Reshaping a helical minibinder against a bacterial epimerase

The surface covered by this binder was a patchwork: the target's first helix, a neighbouring loop with exposed backbone, and the ends of further helices carrying acidic side chains. The target was a putative N-acetylmannosamine-6-phosphate 2-epimerase from Pseudomonadota, and the 80-residue binder met it mainly through its own first helix.

Target sequence: MSNKNIELESFLVNHLQSSLIASCQPLDDGPMDKVEHIVAMALATVAGGAKALRIEGIENVRAVAKVSNIPIVGIVKRDLTDTEVRITPFIEDVIGLAEAGATIIAFDGTDRPRPVDRLTLLNTIHEHGCIAMADCADLAGGKFLHDAGCTFIGSTLSGYLDLSTTPNEPDYQLVSDLVSAGIKVIAEGRYNSPERAAKAIELGALCVTVGSAITRLEHITGWFVQSINNAKSDI

Starting binder: DDDDDEEDLKAETMMLLYRVEMKADHLFRKAEKKGGDKDEIKKAKKFFDKIIDYLKKQVKKNPELVLKIAEKIMDILEAL

The predicted pose of the binder on its target:
């Protein structure tokens, strides 16, 4: 990393300490999946105290960056036939996100078959003046990318590599283990209540990303409906 | 309250200055790819970096003024 990247890294670490990153990713093809609605979500979460935003898509990042100066964690999600890797799989994704105004670029940090290796993506992020975040599923992957120079390690993919076995709880143990290894941890994945988010901070995570519980109306509504239906069944 | 608003403004101004640096670096790289004079580009980059470093130092004293200046710089860079 250049001296300017190191300066930005230090600023971001201080800025994100004990804060919330709002993930503003509506369901694909749902009624909220429009650039204007994503911008409105982002501004609303900033008004609520979010210190950074996680935004999917180059055009969505560009639109949000025009109206907000807080840090953006940029991703590109792709559904590919040759790999289960979906988060920022290509060099052009990294370049497009950087040019659109992302300051942090997140990519799939798992050791799974993929079109571009993780270190190539990491180096590309740094070459474009951005700070890197790796979305990881386990301690070994997190350590590997941390040791390779990735600033932020997310617990993002823990429990999602086999969707048939996704736990209800966040992976608190992974957060704790990454923190014990001296890693700057962004806790993400199933932090669906204020209490869960607070627990990640208590475990030593730098900050917490919350998505569905604050921005996906379909998921939030479904949780309430399910609880109501359960109460009816108990009568 | 007022202290939290002032700290938010300083942080937002710093973030815009980082975005300005990133945009400028992209434009300098693009100029090199198009066969621009490497020595002239290096001199322009060094001068630009000094200006931005000065603005970063002024954020704590006058974040509103620096924000306005950074916005004007970004408008210019985006038009290039």
């Amino acid at each position: 990393m250049s001296n300017k990247n190191i300066e930005l890294e230090s600023f971001l670490v201080n800025h994100l300490q004990s804060s919330l990153i709002a993930s503003c990713q509506p369901l694909d093809d749902g009624p909220m999946d429009k650039v204007e609605h994503i911008v409105a979500m982002a501004l609303a979460t900033v008004a609520g105290g979010a210190k950074a935003l996680r935004i999917e898509g180059i055009e969505n990042v560009r639109a949000v960056a025009k109206v907000s100066n807080i840090p953006i964690v940029g991703i590109v999600k792709r559904d590919l036939t040759d790999t289960e890797v979906r988060i920022t799989p290509f060099i052009e994704d990294v370049i497009g996100l950087a040019e659109a105004g992302a300051t942090i670029i997140a990519f799939d940090g798992t050791d799974r078959p993929r079109p571009v290796d993780r270190l190539t993506l990491l180096n590309t992020i740094h070459e474009h003046g951005c700070i890197a975040m790796a979305d990881c599923a386990d301690l070994a992957g997190g350590k590997f990318l941390h040791d390779a120079g990735c600033t932020f390690i997310g617990s993002t993919l823990s429990g999602y590599l086999d969707l048939s076995t996704t736990p209800n709880e966040p992976d608190y143990q992974l957060v704790s283990d990454l923190v014990s290894a001296g890693i700057k941890v962004i806790a993400e994945g199933r932090y669906n209540s204020p209490e869960r988010a607070a627990k990640a901070i208590e475990l030593g995570a730098l900050c917490v990303t919350v998505g569905s519980a604050i921005t996906r109306l379909e998921h939030i509504t479904g949780w309430f409906v399910q609880s109501i239906n359960n109460a009816k069944s108990d009568i | 309250d007022d202290d939290d608003d002032e700290e938010d403004l300083k942080a937002e101004t710093m973030m815009l200055l980082y975005r300005v640096e990133m945009k400028a670096d992209h434009l300098f790289r693009k100029a090199e790819k198009k066969g621009g004079d490497k020595d002239e580009i290096k001199k322009a980059k060094k001068f630009f970096d000094k200006i931005i470093d000065y603005l970063k130092k002024q954020v704590k004293k006058n974040p509103e003024l620096v924000l306005k200046i950074a916005e004007k710089i970004m408008d210019i860079l985006e038009a290039l």

Every structure and every verdict on binding here came from computation, not experiment. Each candidate was built on the baseline, the best design up to that point, and compared with it. Edited residues always belong to the binder, and the partners they touch to the target.

The first candidate, A11G, removed a methyl group that grazed the target's Phe11 and His15. Predicted affinity was essentially unchanged, and the baseline stayed. Glycine still brushed Phe11, and the methyl had apparently contributed little.

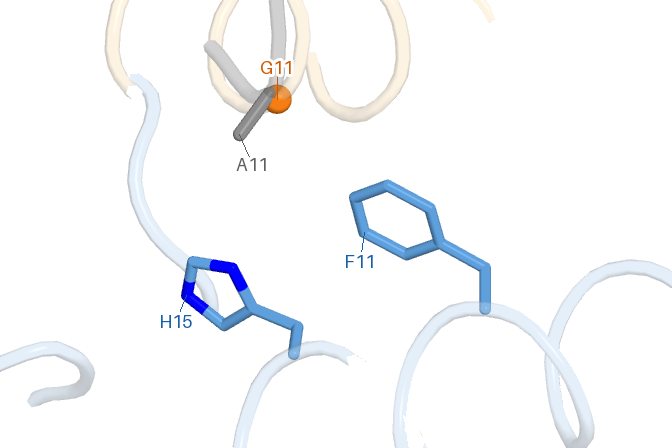
A11G beside the target's Phe11 and His15, with the old side chain gray, the new one orange and target residues blue, as in all close-ups. Only one of the repeated predictions is pictured each time, with dashes for its possible hydrogen bonds; the text follows the consensus of the predictions, so the two can differ.

H26F replaced a histidine that lay against the target's Glu99 and hydrogen-bonded to it. Predicted affinity held level, so histidine remained. Phenylalanine kept the contact without the hydrogen bond, suggesting that this bond was dispensable.

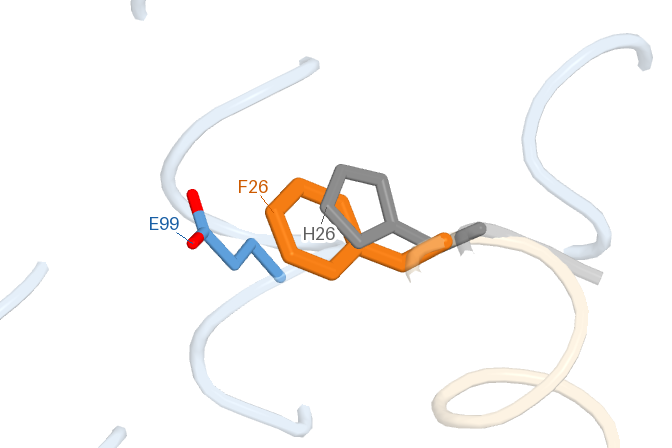
H26F beside the target's Glu99.

R19I exchanged an arginine that hydrogen-bonded to the target's backbone at Ala65, Ser68 and Ile70 and rested against Ala65 and Asn69. Predicted affinity decreased sharply, and the edit was dropped. Isoleucine only skimmed Thr103. Arginine can reach into a loop and donate hydrogen bonds to several carbonyls at once, which probably explained why a short hydrocarbon could not replace it.

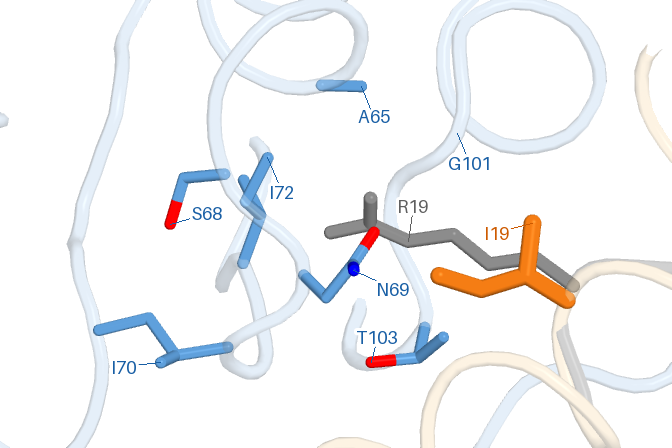
R19I with the target's Ala65, Ser68, Asn69, Ile70 and Thr103.

Next came E21Y, at a glutamate that formed a salt bridge with the target's Lys4. This candidate was set aside because predicted affinity decreased. Tyrosine found no lasting partner, and the binder's Tyr18 lost contact with the target's Glu7. The bulky ring may have disturbed its surroundings while offering nothing in place of the charge pair.

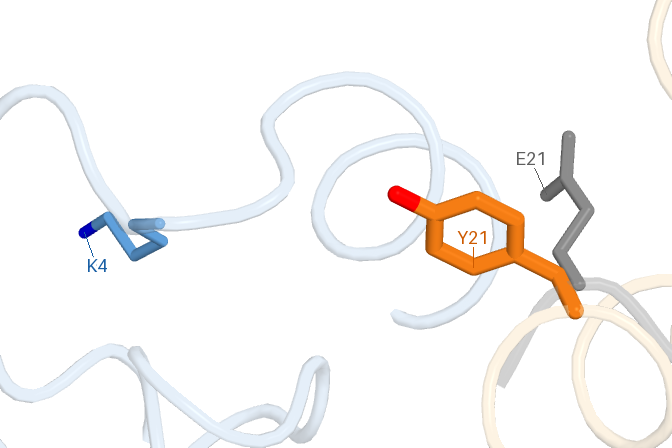
E21Y beside the target's Lys4.

E12Y/Y18E/E21Q/R29Y changed much of the helix face. Glu12 had touched the target's Asn69; Tyr18 its Glu7, Leu8 and Phe11; Glu21 its Lys4; and Arg29, faintly, its Glu127 and His128. A large decrease in predicted affinity ruled the set out. The binder could not be placed reliably. Putting an acid near Glu7 and a hydrophobic patch was a plausible cause, but no edit could be singled out.

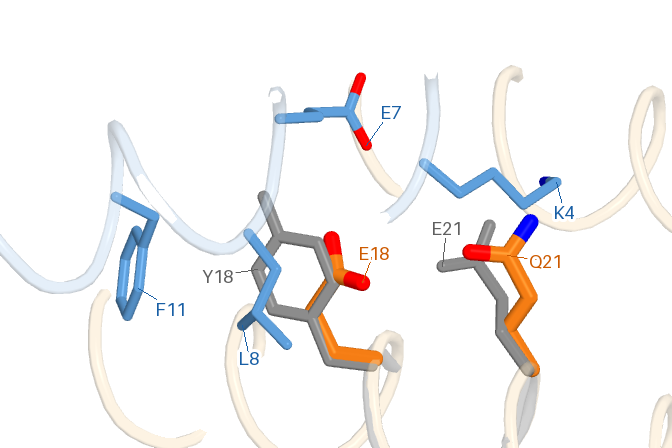
Y18E/E21Q overlaid on the baseline pose, with the target's Lys4, Glu7, Leu8 and Phe11.

M15R altered a methionine nestled against the target's Phe11, Pro71 and Thr103. Predicted affinity decreased steeply, and the baseline stood. No dependable binding arrangement emerged, perhaps because a long, charged side chain was hard to bury in this largely nonpolar spot.

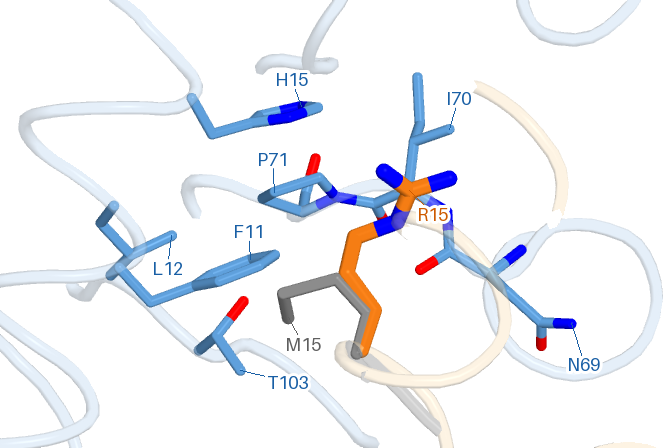
M15R overlaid on the baseline pose, with the target's Phe11, Pro71 and Thr103.

Y18F removed the hydroxyl from the ring lying against the target's Glu7, Leu8 and Phe11. Predicted affinity increased, and this became the baseline. Phenylalanine kept the same partners, while the binder's Lys56 settled against Glu7. The site seemed to suit a plain ring, possibly because a partly buried hydroxyl gives up water without adequate compensation.

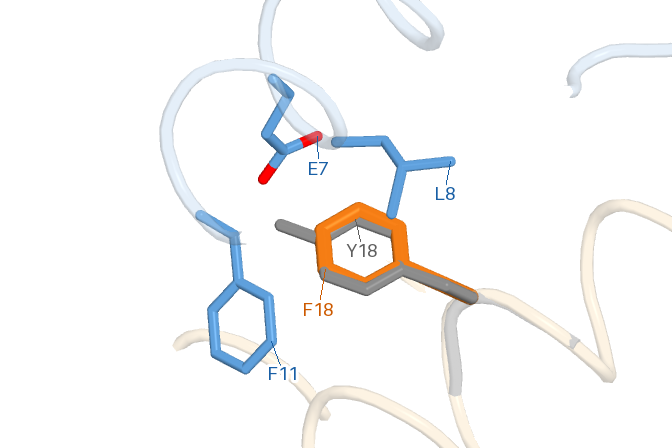
Y18F with the target's Glu7, Leu8 and Phe11.

M22I changed a methionine that only loosely met the target's Ala98, Ala102, Thr103 and the stretch from His128 to Cys130. An increase in predicted affinity carried the edit into the baseline. Isoleucine sat firmly against Ala98, Thr103, Gly129 and Cys130, its compact, branched shape probably fitting this hollow better. The binder's Lys23 also gained a salt bridge to the target's Glu99, and its Arg29 reached His128, although its Asp49 lost a bridge to Lys4.

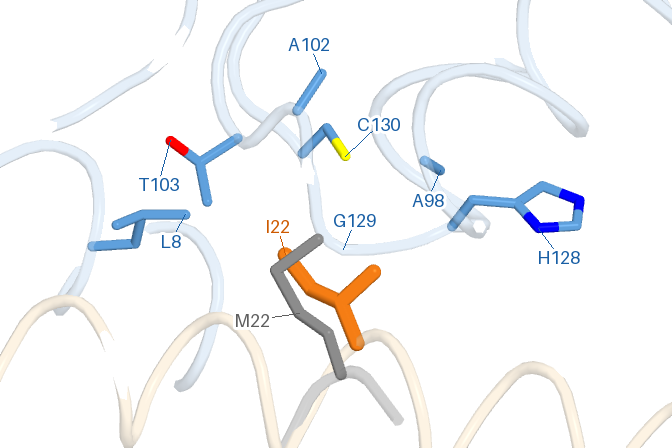
M22I with the target's Ala98, Thr103, Gly129 and Cys130.

On the binder's second helix, D53S removed an aspartate that paired with the target's Lys4 but sat near the like-charged Glu7. Predicted affinity hardly moved, and aspartate was retained. Serine made no stable contact. The binder's Glu21 also let go of Lys4, while its Asp25 and Asp49 took over, so these acids appeared interchangeable.

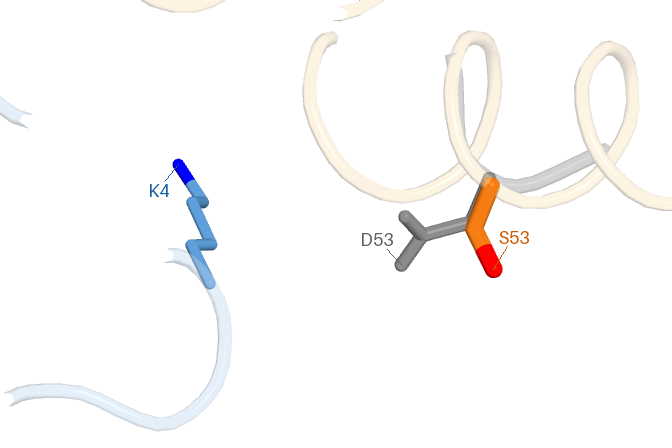
D53S beside the target's Lys4.

The next candidate carried E6L/E12N/M15T/K72E. Glu6 and Lys72 had no regular partners, Glu12 touched the target's Asn69, and Met15 lay against its Phe11, Leu12, Pro71 and Thr103. Predicted affinity increased, and all four edits entered the baseline. Asn12 kept the Asn69 contact, Thr15 touched Asn69 and Pro71, and Leu6 and Glu72 stayed clear of the target. The contacts did not explain the gain, and no single edit could claim it.

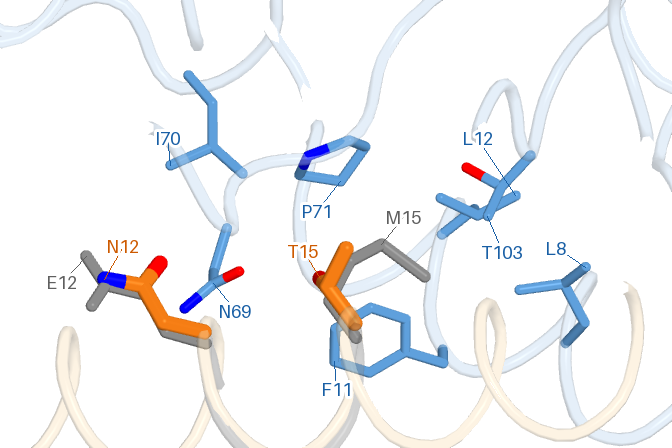
E12N/M15T with the target's Phe11, Leu12, Asn69, Pro71 and Thr103.

T15P/L16K/E21Q/D49R involved two sites: Thr15 and Leu16 touched the target's Asn69, with Thr15 also meeting Pro71, while Glu21 and Asp49 touched its Lys4. The decrease in predicted affinity was large, and none of the edits was kept. Pro15 contacted Phe11 and Pro71, Lys16 stayed with Asn69, Gln21 merely brushed Asn5, and Arg49 had no consistent partner. Proline may have strained the helix, and the charge changes may have disfavored Lys4, but these effects were not separated.

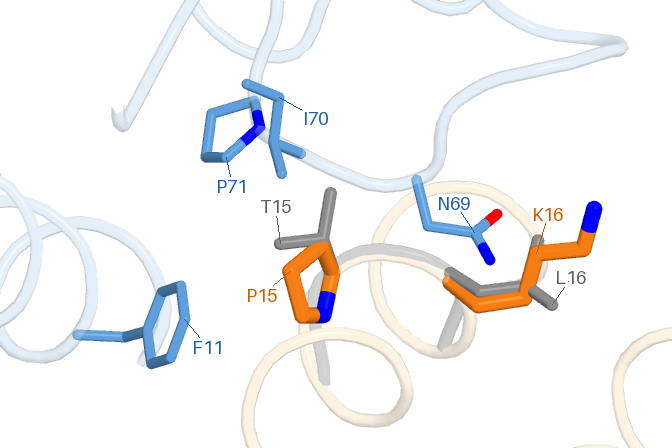
T15P/L16K with the target's Phe11, Asn69 and Pro71.

I22L moved the branch point of the side chain seated against the target's Ala98, Thr103, Gly129 and Cys130. Predicted affinity decreased, so isoleucine stayed. Leucine held only Gly129, and the binder lost both Lys23's salt bridge to Glu99 and Arg29's hydrogen bond to the Glu127 backbone. Since the two side chains are isomers, shape probably mattered more than hydrophobicity.

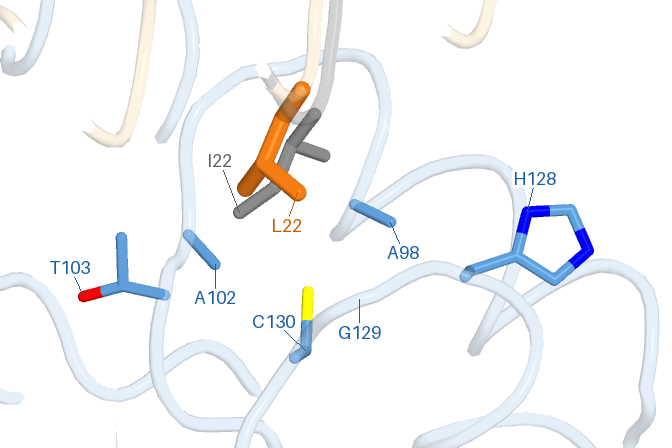
I22L with the target's Ala98, Thr103, Gly129 and Cys130.

E21S shortened the glutamate that bridged to the target's Lys4 and lay near its Glu7. With predicted affinity about the same, the baseline was left alone. Serine scarcely reached Lys4, but the binder's Asp25 formed a replacement bridge. This suggested that the earlier tyrosine had suffered from more than the loss of charge.

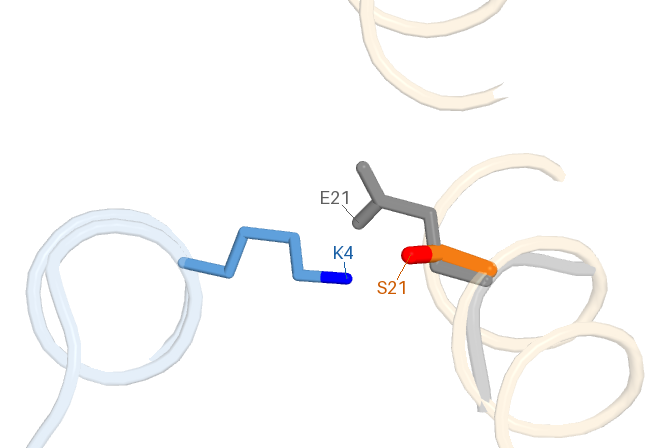
E21S beside the target's Lys4.

In L16D/F18H/E21R/R29K, the outgoing Leu16 had touched the target's Asn69; Phe18 its Glu7, Leu8 and Phe11; Glu21 its Lys4; and Arg29 its Glu127 and His128. Predicted affinity decreased greatly, and the set was discarded. The binder's position became uncertain. A more polar ring on the hydrophobic patch and a positive charge near Lys4 were both suspects, though neither was tested alone.

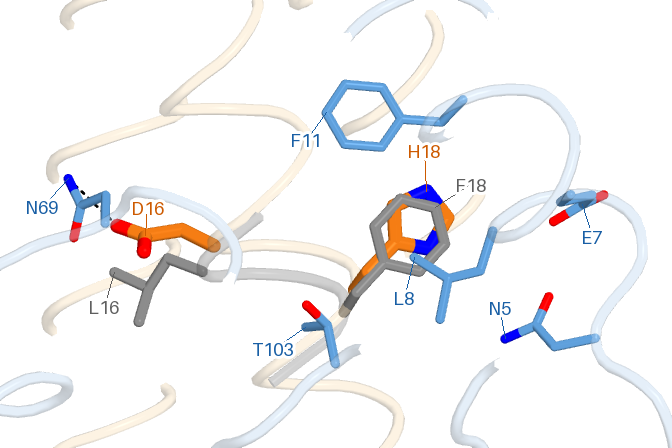
L16D/F18H with the target's Glu7, Leu8, Phe11 and Asn69.

R19I then appeared on the newer baseline, where arginine hydrogen-bonded to the target's backbone at Gly101 as well as Ala65, Ser68 and Ile70. Predicted affinity decreased, less drastically than before, and arginine stayed. Isoleucine only grazed Gly101 and Thr103, and the binder's Lys23 lost its bridge to Glu99. The improved surroundings may have cushioned the loss of the backbone bonds.

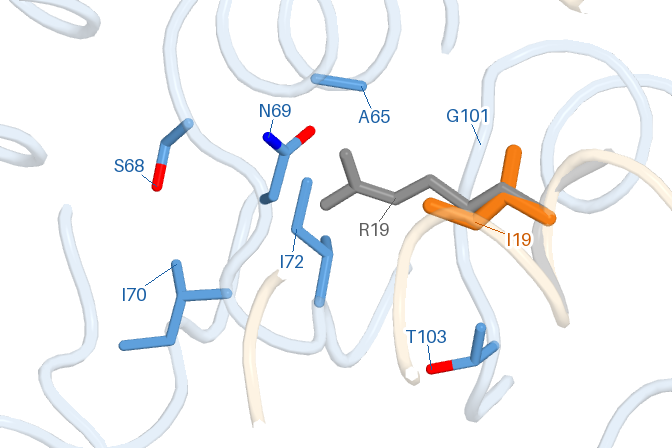
R19I with the target's Ala65, Ser68, Ile70, Gly101 and Thr103.

F18V put a small, branched side chain in place of the ring against the target's Glu7, Leu8 and Phe11. The result was a decrease in predicted affinity, so phenylalanine remained. Valine touched Leu8 and Thr103, and the binder shifted. It gained contacts near its amino terminus, but Thr15 left the target's Asn69 and Pro71, and Arg19 lost its bond to Ala65. The ring had probably helped to position the whole helix.

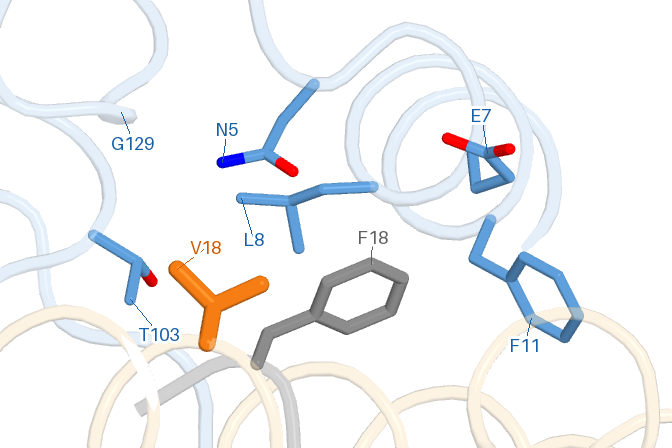
F18V with the target's Glu7, Leu8, Phe11 and Thr103.

The best design overall carried E6L/E12N/M15T/Y18F/M22I/K72E. Its predicted affinity was far above that of the start, and its interface was modelled with confidence.

Final binder: DDDDDLEDLKANTMTLLFRVEIKADHLFRKAEKKGGDKDEIKKAKKFFDKIIDYLKKQVKKNPELVLKIAEEIMDILEAL

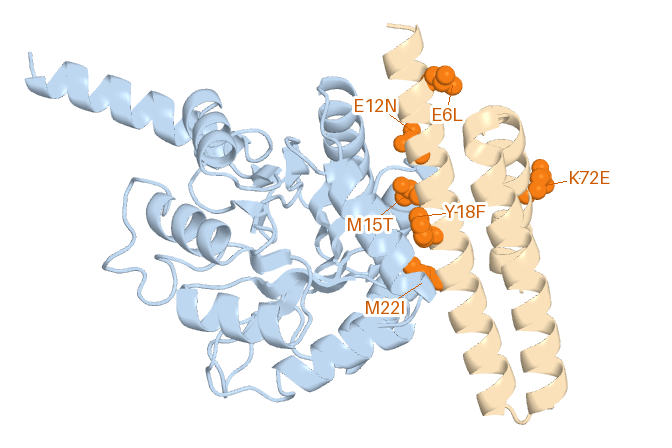
The final complex, with the target pale blue, the binder pale orange and side chains that differ from the start as orange spheres.

The predictions favored three anchors on the binder's first helix: phenylalanine at position 18 against the target's Leu8 and Phe11, arginine at 19 bonding to loop backbone, and isoleucine at 22 fitting among Ala98, Thr103, Gly129 and Cys130. Position 15 accommodated uncharged methionine or, alongside other edits, threonine. An acidic partner for the target's Lys4 recurred, though its exact position appeared flexible, and binder positions 11 and 26 tolerated the edits tried. The predictions argued against arginine at 15, valine at 18, isoleucine at 19, tyrosine at 21 and leucine at 22, and, less specifically, against changing several charges along the binding face at once.